The target was the protease-associated (PA) domain of the subtilisin-like protease SBT3.6 from Arabidopsis thaliana. The site spanned a hydrophobic patch of strands, flanked by a loop and a helix.

Target sequence: SLVYPENPGNSNESFSGTCEELLFNSNRTMEGKVVLCFTTSPYGGAVLSAARYVKRAGGLGVIIARHPGYAIQPCLDDFPCVAVDWELGTDILLYT

Starting minibinder, 73 residues: SAKDYSKAEQRAIWGNALENIKALKILLKLARGLRKNNKSRGGKRALGRAMRAIRKDIKTYKRIAVEFKPPNN

Predicted complex (target, then binder):
């Protein structure tokens, strides 16, 4: 199952959906799921932190949508993780 | 390149590449299941593109693993 973390807390912006927001909001439905999240950060630290968080929350893997300039940054936490461009991430989100 | 790193660093990079290949193969299997279960043509197409991205990363880590493989002594 795929999940997109939308409004995982009391955020007024229901589309927070960023990998960065995973760090602040407890996931409550990630168990057994593949997580899709978006990042605007040029820094790989947020990507690695999101992957770690998804793993700790019982998630099975993560799809990270980011700008093409960051597509070469691997997930270094030996957890199932792939980076895709924003357009592909948006398409996945649209049809799920 | 591999020659810019200590032997210990080369071994760590090699091991990390192998672990990432293992993890990416798991993700590929999960993505295949997600694609199979998606009921829309657009969704299946998008997940197919995600699978291609996963396969590309697997190829990259395989090249890294070859480059950094410790010699047989």
């Amino acid at each position: 199952s795929l999940v997109y973390p939308e409004n995982p807390g009391n955020s007024n912006e229901s589309f927070s959906g960023t990998c960065e927001e995973l760090l602040f909001n407890s996931n409550r439905t990630m168990e057994g799921k593949v997580v899709l999240c978006f990042t605007t950060s040029p820094y790989g630290g947020a990507v690695l932190s999101a992957a770690r968080y998804v793993k700790r929350a019982g998630g099975l893997g993560v799809i990270i949508a980011r700008h093409p300039g960051y597509a070469i940054q691997p997930c270094l936490d030996d957890f199932p993780c792939v980076a895709v461009d924003w357009e592909l991430g948006t398409d996945i989100l649209l049809y799920t | 390149s591999a020659k810019d790193y200590s032997k210990a660093e080369q071994r760590a990079i090699w091991g990390n590449a192998l672990e990432n290949i293992k993890a990416l193969k798991i993700l590929l299997k999960l993505a295949r299941g997600l694609r199979k279960n998606n009921k829309s043509r657009g969704g299946k197409r998008a997940l197919g593109r995600a699978m291609r991205a996963i396969r590309k990363d697997i190829k990259t880590y395989k090249r890294i693993a070859v480059e950094f493989k410790p010699p047989n002594n």

At the start, the binder's first helix laid A23, I26 and L27 along target residues F79 to V82, with L30 and L34 beside target V34. Its second helix set A46 and R49 against the target helix and I54 against target V82. All structures and binding effects here were computed rather than measured, so they may be mistaken.

Each mutant was made from, and compared with, the best design so far, called the template. Mutation positions always refer to the binder.

## Mutant 1: positions 19 and 43

Upon mutating E to R at position 19 and G to V at position 43, the complex was predicted to form far less readily. The original residues had only grazed target D78 and Y95, respectively. The mutant could not be placed reliably, leaving no contacts to explain the loss.

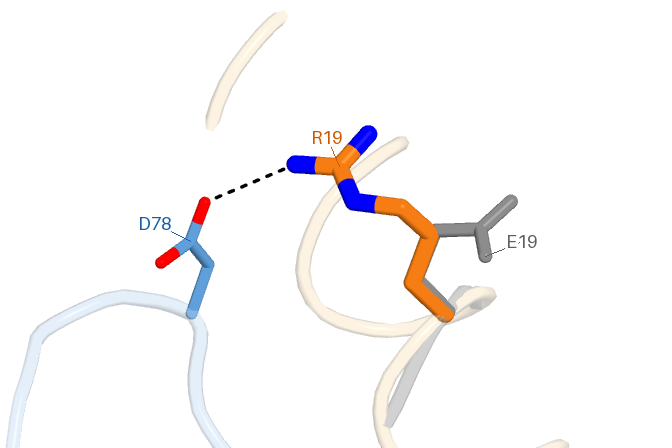
E to R at position 19 near target D78, with the old binder laid onto the new pose (old side chain gray, new orange, target residues blue). These views use one predicted model apiece and draw its polar contacts as dashes; the discussion ignores those that don't recur across predictions.

## Mutant 2: positions 19 and 23

For E to R at position 19 with A to R at position 23, the predicted binding verdict was no real change. Where alanine had touched only target F79, R23 added a salt bridge to target D78 and a hydrogen bond to the D77 backbone. Binder R19 stayed peripheral, and the extra contacts brought no evident benefit.

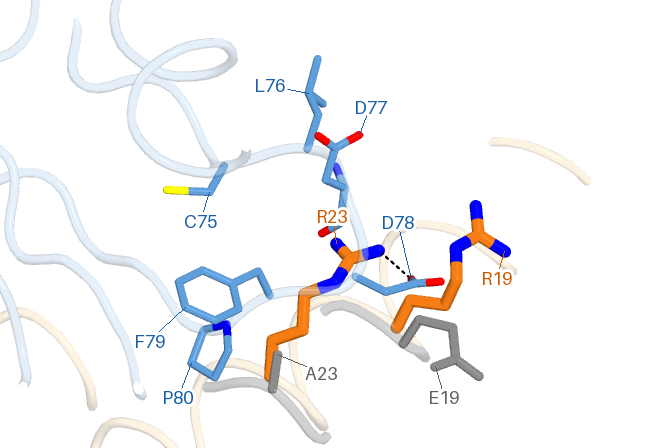
A to R at position 23 and E to R at position 19, beside target residues C75 to P80.

## Mutant 3: positions 19, 34 and 57

Changing E to Y at position 19, L to Y at position 34 and D to F at position 57 made the modelled binder far less sticky. Only L34 had been well engaged, against target S1, L2 and V34. A tyrosine may have crowded that spot, but without a dependable pose the cause remained open.

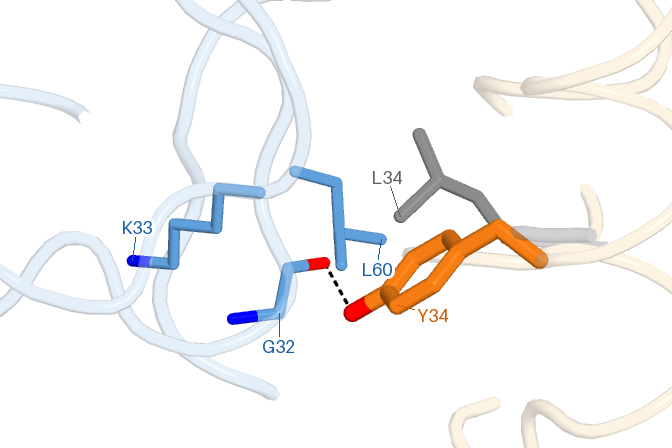
L to Y at position 34 near target G32, K33 and L60, with the old binder overlaid on the new pose.

## Mutant 4: positions 16 and 19

N to S at position 16 with E to R at position 19 amounted to a predicted upgrade to binding. Neither first-helix position had held the target firmly before. Now S16 hydrogen-bonded to target D77, R19 formed a salt bridge with it, and binder N20 also settled against it. Replacing a negative charge with a positive one plausibly suited this acidic loop. The mutant became the template.

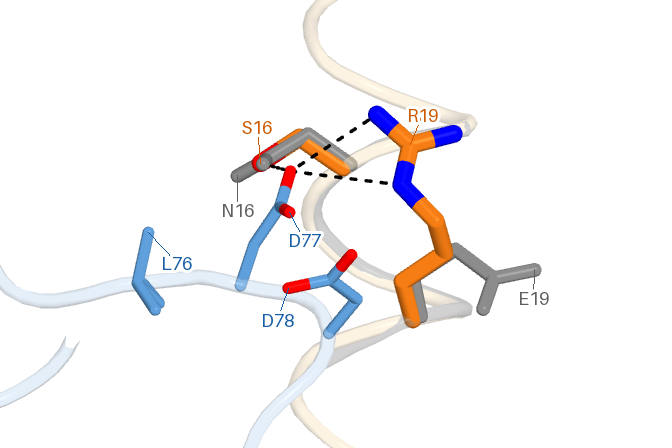
E to R at position 19 and N to S at position 16, beside target L76, D77 and D78.

## Mutant 5: positions 20, 30 and 59

Introduced together, N to R at position 20, L to R at position 30 and K to R at position 59 were a slight improvement for predicted binding. R20 kept the contacts with target D77 and added a hydrogen bond to the C75 backbone. R30 lost leucine's contact with target V34 but stayed against L60 and bonded to its backbone. Position 59 made no lasting contact either way. Arginine's reach toward backbone oxygens may have helped, and all three mutations were carried forward.

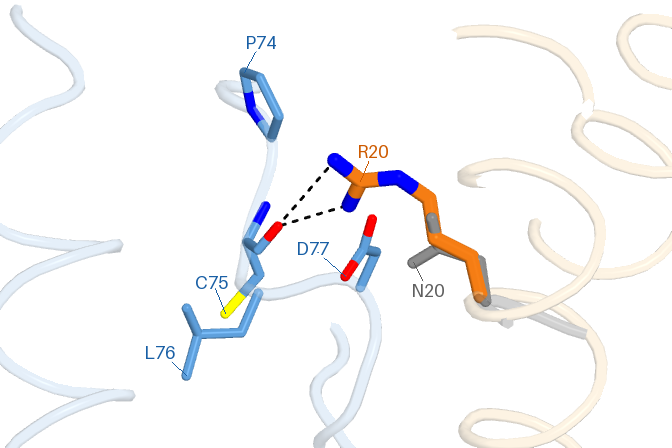
N to R at position 20, beside target residues P74 to D77.

## Mutant 6: positions 40 and 57

With S to G at position 40 and D to A at position 57, the complex was expected to form about as readily. S40, in the binder's connecting loop, had only skimmed target Y95, and position 57 remained at the fringe of target V82. Neither side chain seemed to contribute much, and the template was kept.

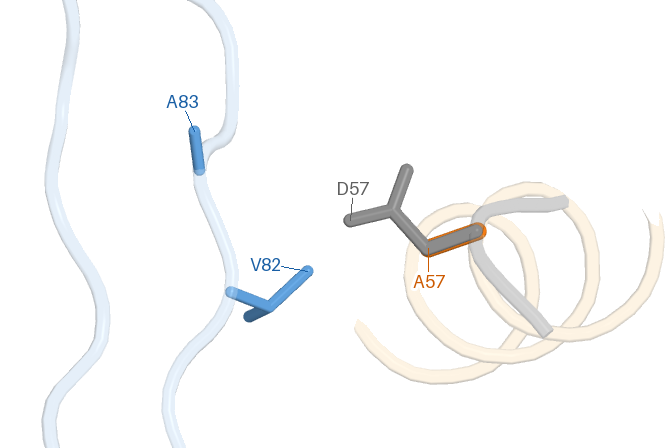
D to A at position 57, near target V82 and A83.

## Mutant 7: positions 20 and 23

The computed verdict on R to M at position 20 with A to L at position 23 was much weaker binding. No trustworthy pose emerged. Methionine could not supply arginine's hydrogen bond to target C75, and leucine may have fitted poorly beside target F79, but the two effects were not separated.

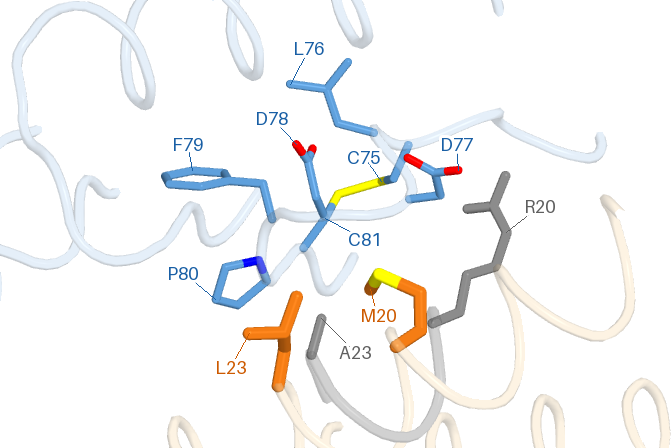
R to M at position 20 and A to L at position 23, with target residues C75 to C81.

## Mutant 8: position 23

Changing A to N at position 23 rendered the binder slightly stickier in the prediction. Alanine had rested on target F79, whereas asparagine lay against D78, F79 and P80 and hydrogen-bonded to the D77 backbone. A compact polar group apparently suited the loop, although binder R20 lost its backbone bond to target D77. This became the template.

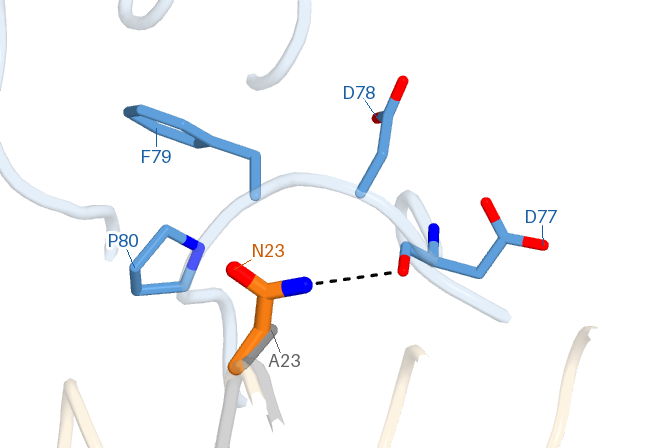
A to N at position 23, beside target residues D77 to P80.

## Mutant 9: positions 43 and 49

G to F at position 43 with R to E at position 49 counted as a downgrade to predicted binding. F43 gained contact with target Y95 and T96. E49 still leaned on target L88, but the salt bridge to D91 gave way to neighbouring negative charges. Repulsion was one possible cause; another was the lost hydrogen bond from binder N38 to target Y95.

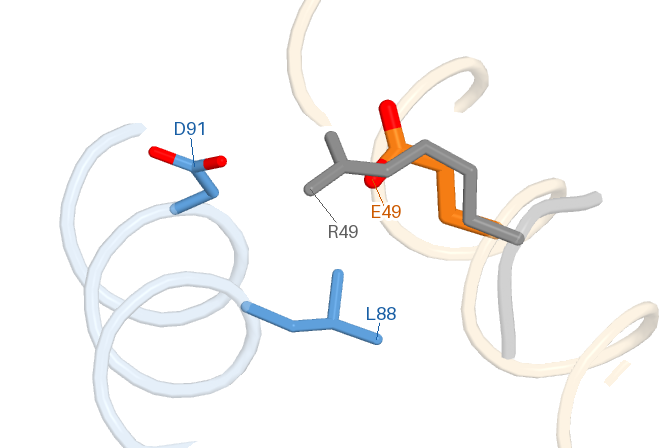
R to E at position 49, beside target L88 and D91.

## Mutant 10: positions 16, 23 and 27

Put into the template, S to T at position 16, N to I at position 23 and L to S at position 27 were a large setback for modelled binding. The binder found no reliable placement. L27 had covered target P80, C81 and V82, a patch that small, polar serine would probably fill badly, while isoleucine lacked asparagine's hydrogen-bonding group. No single mutation could be blamed.

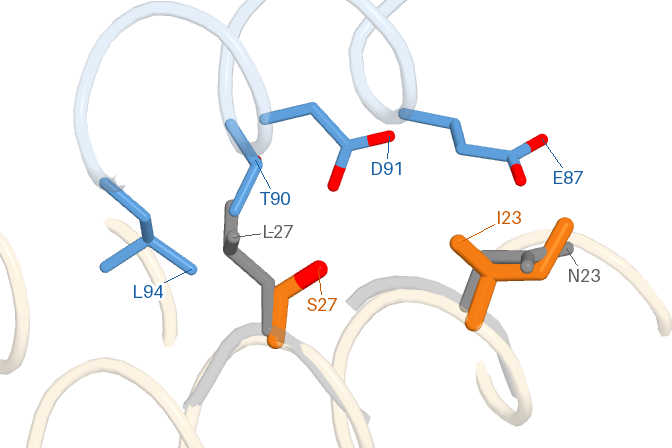
L to S at position 27 and N to I at position 23 near target E87, T90, D91 and L94, with the old binder overlaid on the new pose.

## Mutant 11: positions 19, 23 and 66

After R to A at position 19, N to A at position 23 and V to K at position 66, the complex was predicted to form less readily. Both alanines still touched the target loop, but the salt bridge and hydrogen bond from these positions to target D77 were gone. Those losses seemed the likeliest cause, since position 66 stayed out of contact.

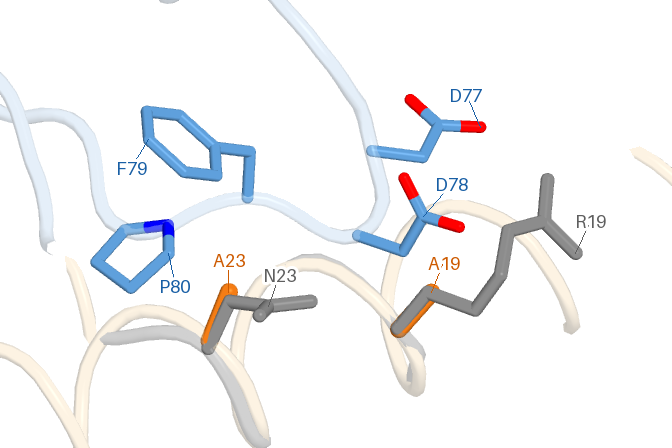
N to A at position 23 and R to A at position 19, beside target residues D77 to P80.

## Mutant 12: positions 23, 42 and 43

For N to M at position 23, G to W at position 42 and G to V at position 43, the verdict was poorer predicted binding. Methionine kept the loop packing without the hydrogen bond to target D77. W42 reached target S14, F15 and W86, and V43 met target Y4, but binder N38 and A46 lost their hold on the target helix. Bulk replacing the glycines may have displaced this end of the binder.

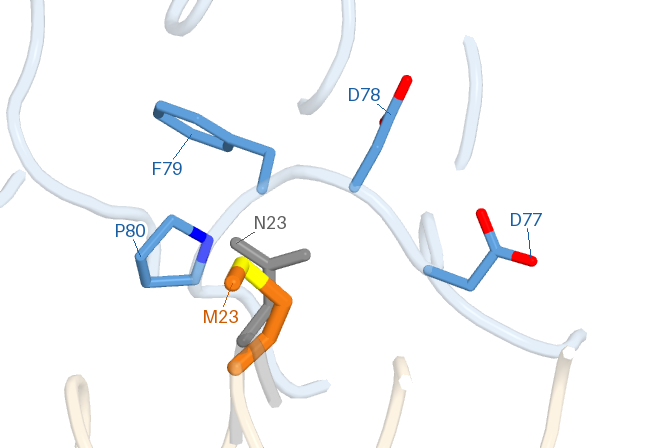
N to M at position 23, beside target residues D77 to P80.

## Mutant 13: position 49

Swapping R to M at position 49 left the modelled binder about as sticky as before. Methionine preserved the contact with target L88 while giving up the salt bridge to D91. That bridge therefore looked dispensable, and its loss alone probably did not explain mutant 9.

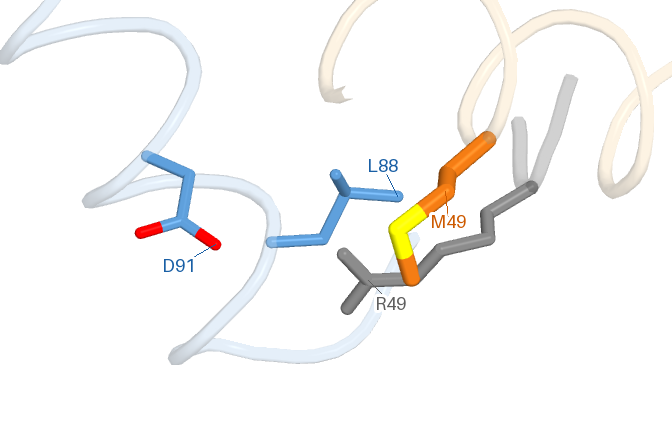
R to M at position 49, beside target L88 and D91.

## Mutant 14: position 55

R to K at position 55 was best read as a neutral mutation for predicted binding. This second-helix position kept its positive charge, and neither side chain consistently reached the target.

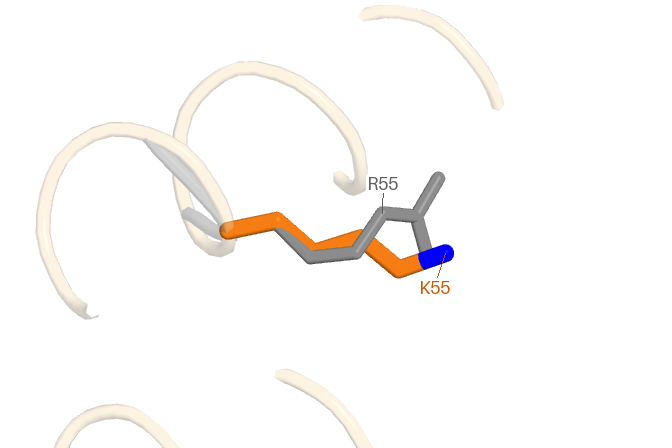
R to K at position 55, with no target residue close enough to draw.

## Mutant 15: position 16

Introduced alone, S to N at position 16 was a neutral change for computed binding. The restored asparagine hydrogen-bonded to target D77 as serine had. Serine was apparently unnecessary in this template, which hinted that R19 had mattered more in mutant 4.

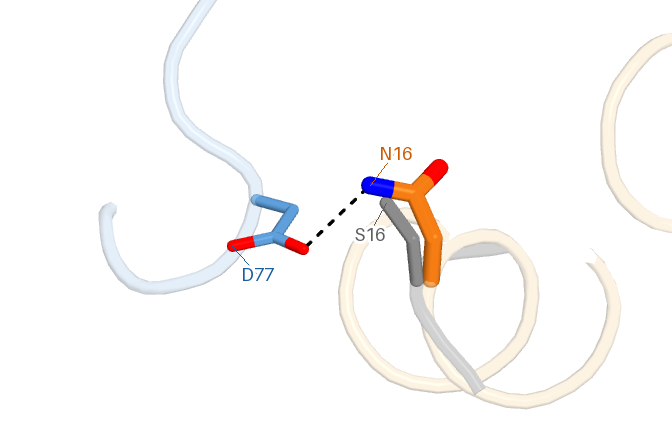
S to N at position 16, beside target D77.

## Mutant 16: positions 47 and 53

Upon changing L to F at position 47 and A to V at position 53, the modelled complex formed about as readily. F47 newly reached target I92 and T96, and V53 turned a glancing contact with target V84 into a firmer one. The second helix accommodated this extra hydrophobic bulk without apparent gain.

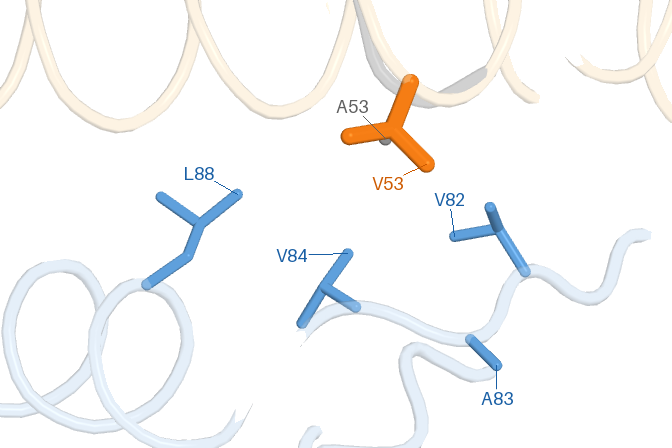
A to V at position 53, near target V82, A83, V84 and L88.

## Mutant 17: positions 38 and 53

With N to T at position 38 and A to V at position 53, predicted binding held steady. Threonine lost asparagine's hydrogen bond to the target Y95 backbone, while V53 again met target V84. Unless the effects cancelled, that bond contributed little.

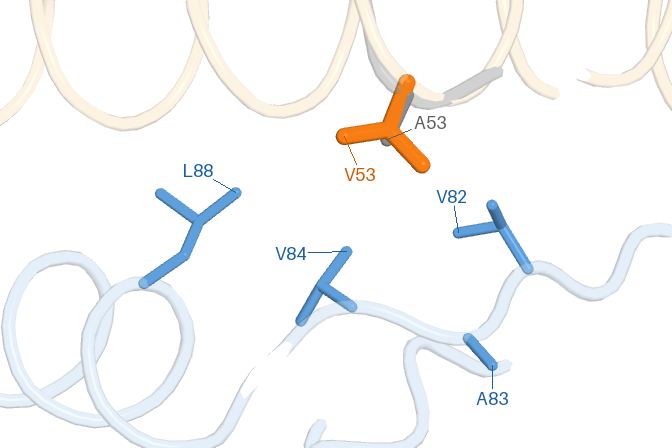
A to V at position 53, with target V82 to V84 and L88.

## Mutant 18: positions 23, 26 and 53

Together, N to A at position 23, I to Q at position 26 and A to V at position 53 made the binder neither more nor less sticky in the prediction. Position 23 lost its bond to target D77, and Q26 drew away from target P80, while V53 rested on target V82 and V84. The losses may have been small, or offset by the valine.

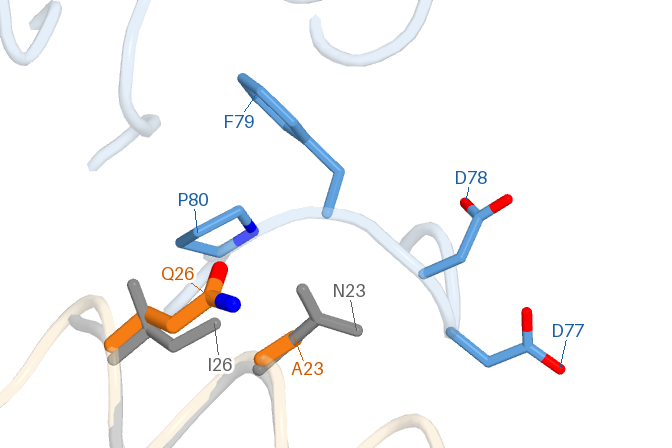
N to A at position 23 and I to Q at position 26, beside target residues D77 to P80.

## Mutant 19: positions 16 and 19

S to D at position 16 with R to F at position 19 amounted to a large downgrade in expected binding. Aspartate replaced a hydrogen bond to target D77 with a nearby like charge, and phenylalanine gave up the salt bridge and scarcely reached that residue. Together they probably turned attraction into repulsion.

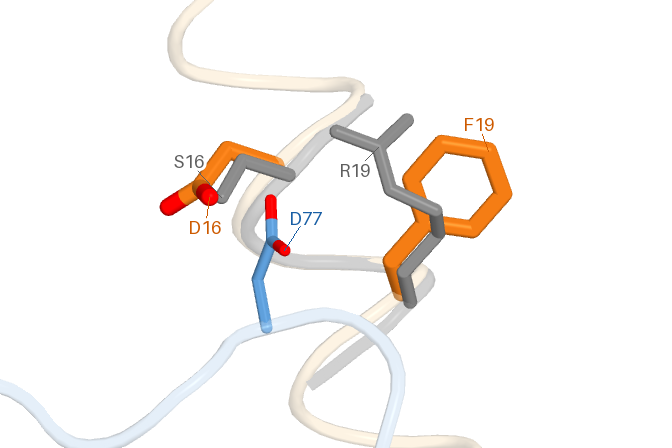
S to D at position 16 and R to F at position 19, beside target D77.

## The resulting design

The best design was mutant 8, with predicted binding far better than the start. It carried S16 and R19 from mutant 4, R20, R30 and R59 from mutant 5, and its own N23.

Final sequence: SAKDYSKAEQRAIWGSALRRIKNLKILLKRARGLRKNNKSRGGKRALGRAMRAIRKDIRTYKRIAVEFKPPNN

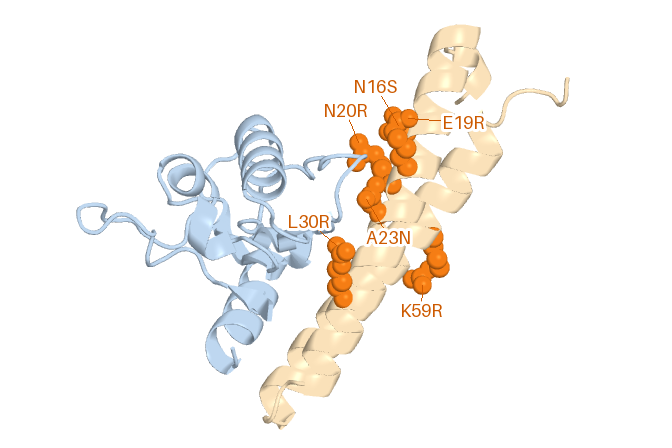
The whole final complex, with the target pale blue, the binder pale orange and side chains that differ from the start as orange spheres.

The predictions favored a first helix that met the target's acidic loop, especially D77, with positive charge and hydrogen-bond donors. On the binder, that meant serine or asparagine at 16, arginine at 19 and 20, and, by a small margin, asparagine at 23. Binder L27, L34 and I54 supplied hydrophobic cover for the target strands, and R30 bonded to the target L60 backbone, though none was tested alone. At binder position 49, either arginine or methionine served against target L88, and added bulk at 47 and 53 earned nothing.

The predictions disfavored acidic residues facing target D77 or D91, removal of binder R19 or R20, larger hydrophobic residues at 23, serine at 27, tyrosine at 34, and bulk at 42 or 43. Each of those warnings came from combined mutations, so the pattern around target D77, which recurred across several mutants, was the best supported.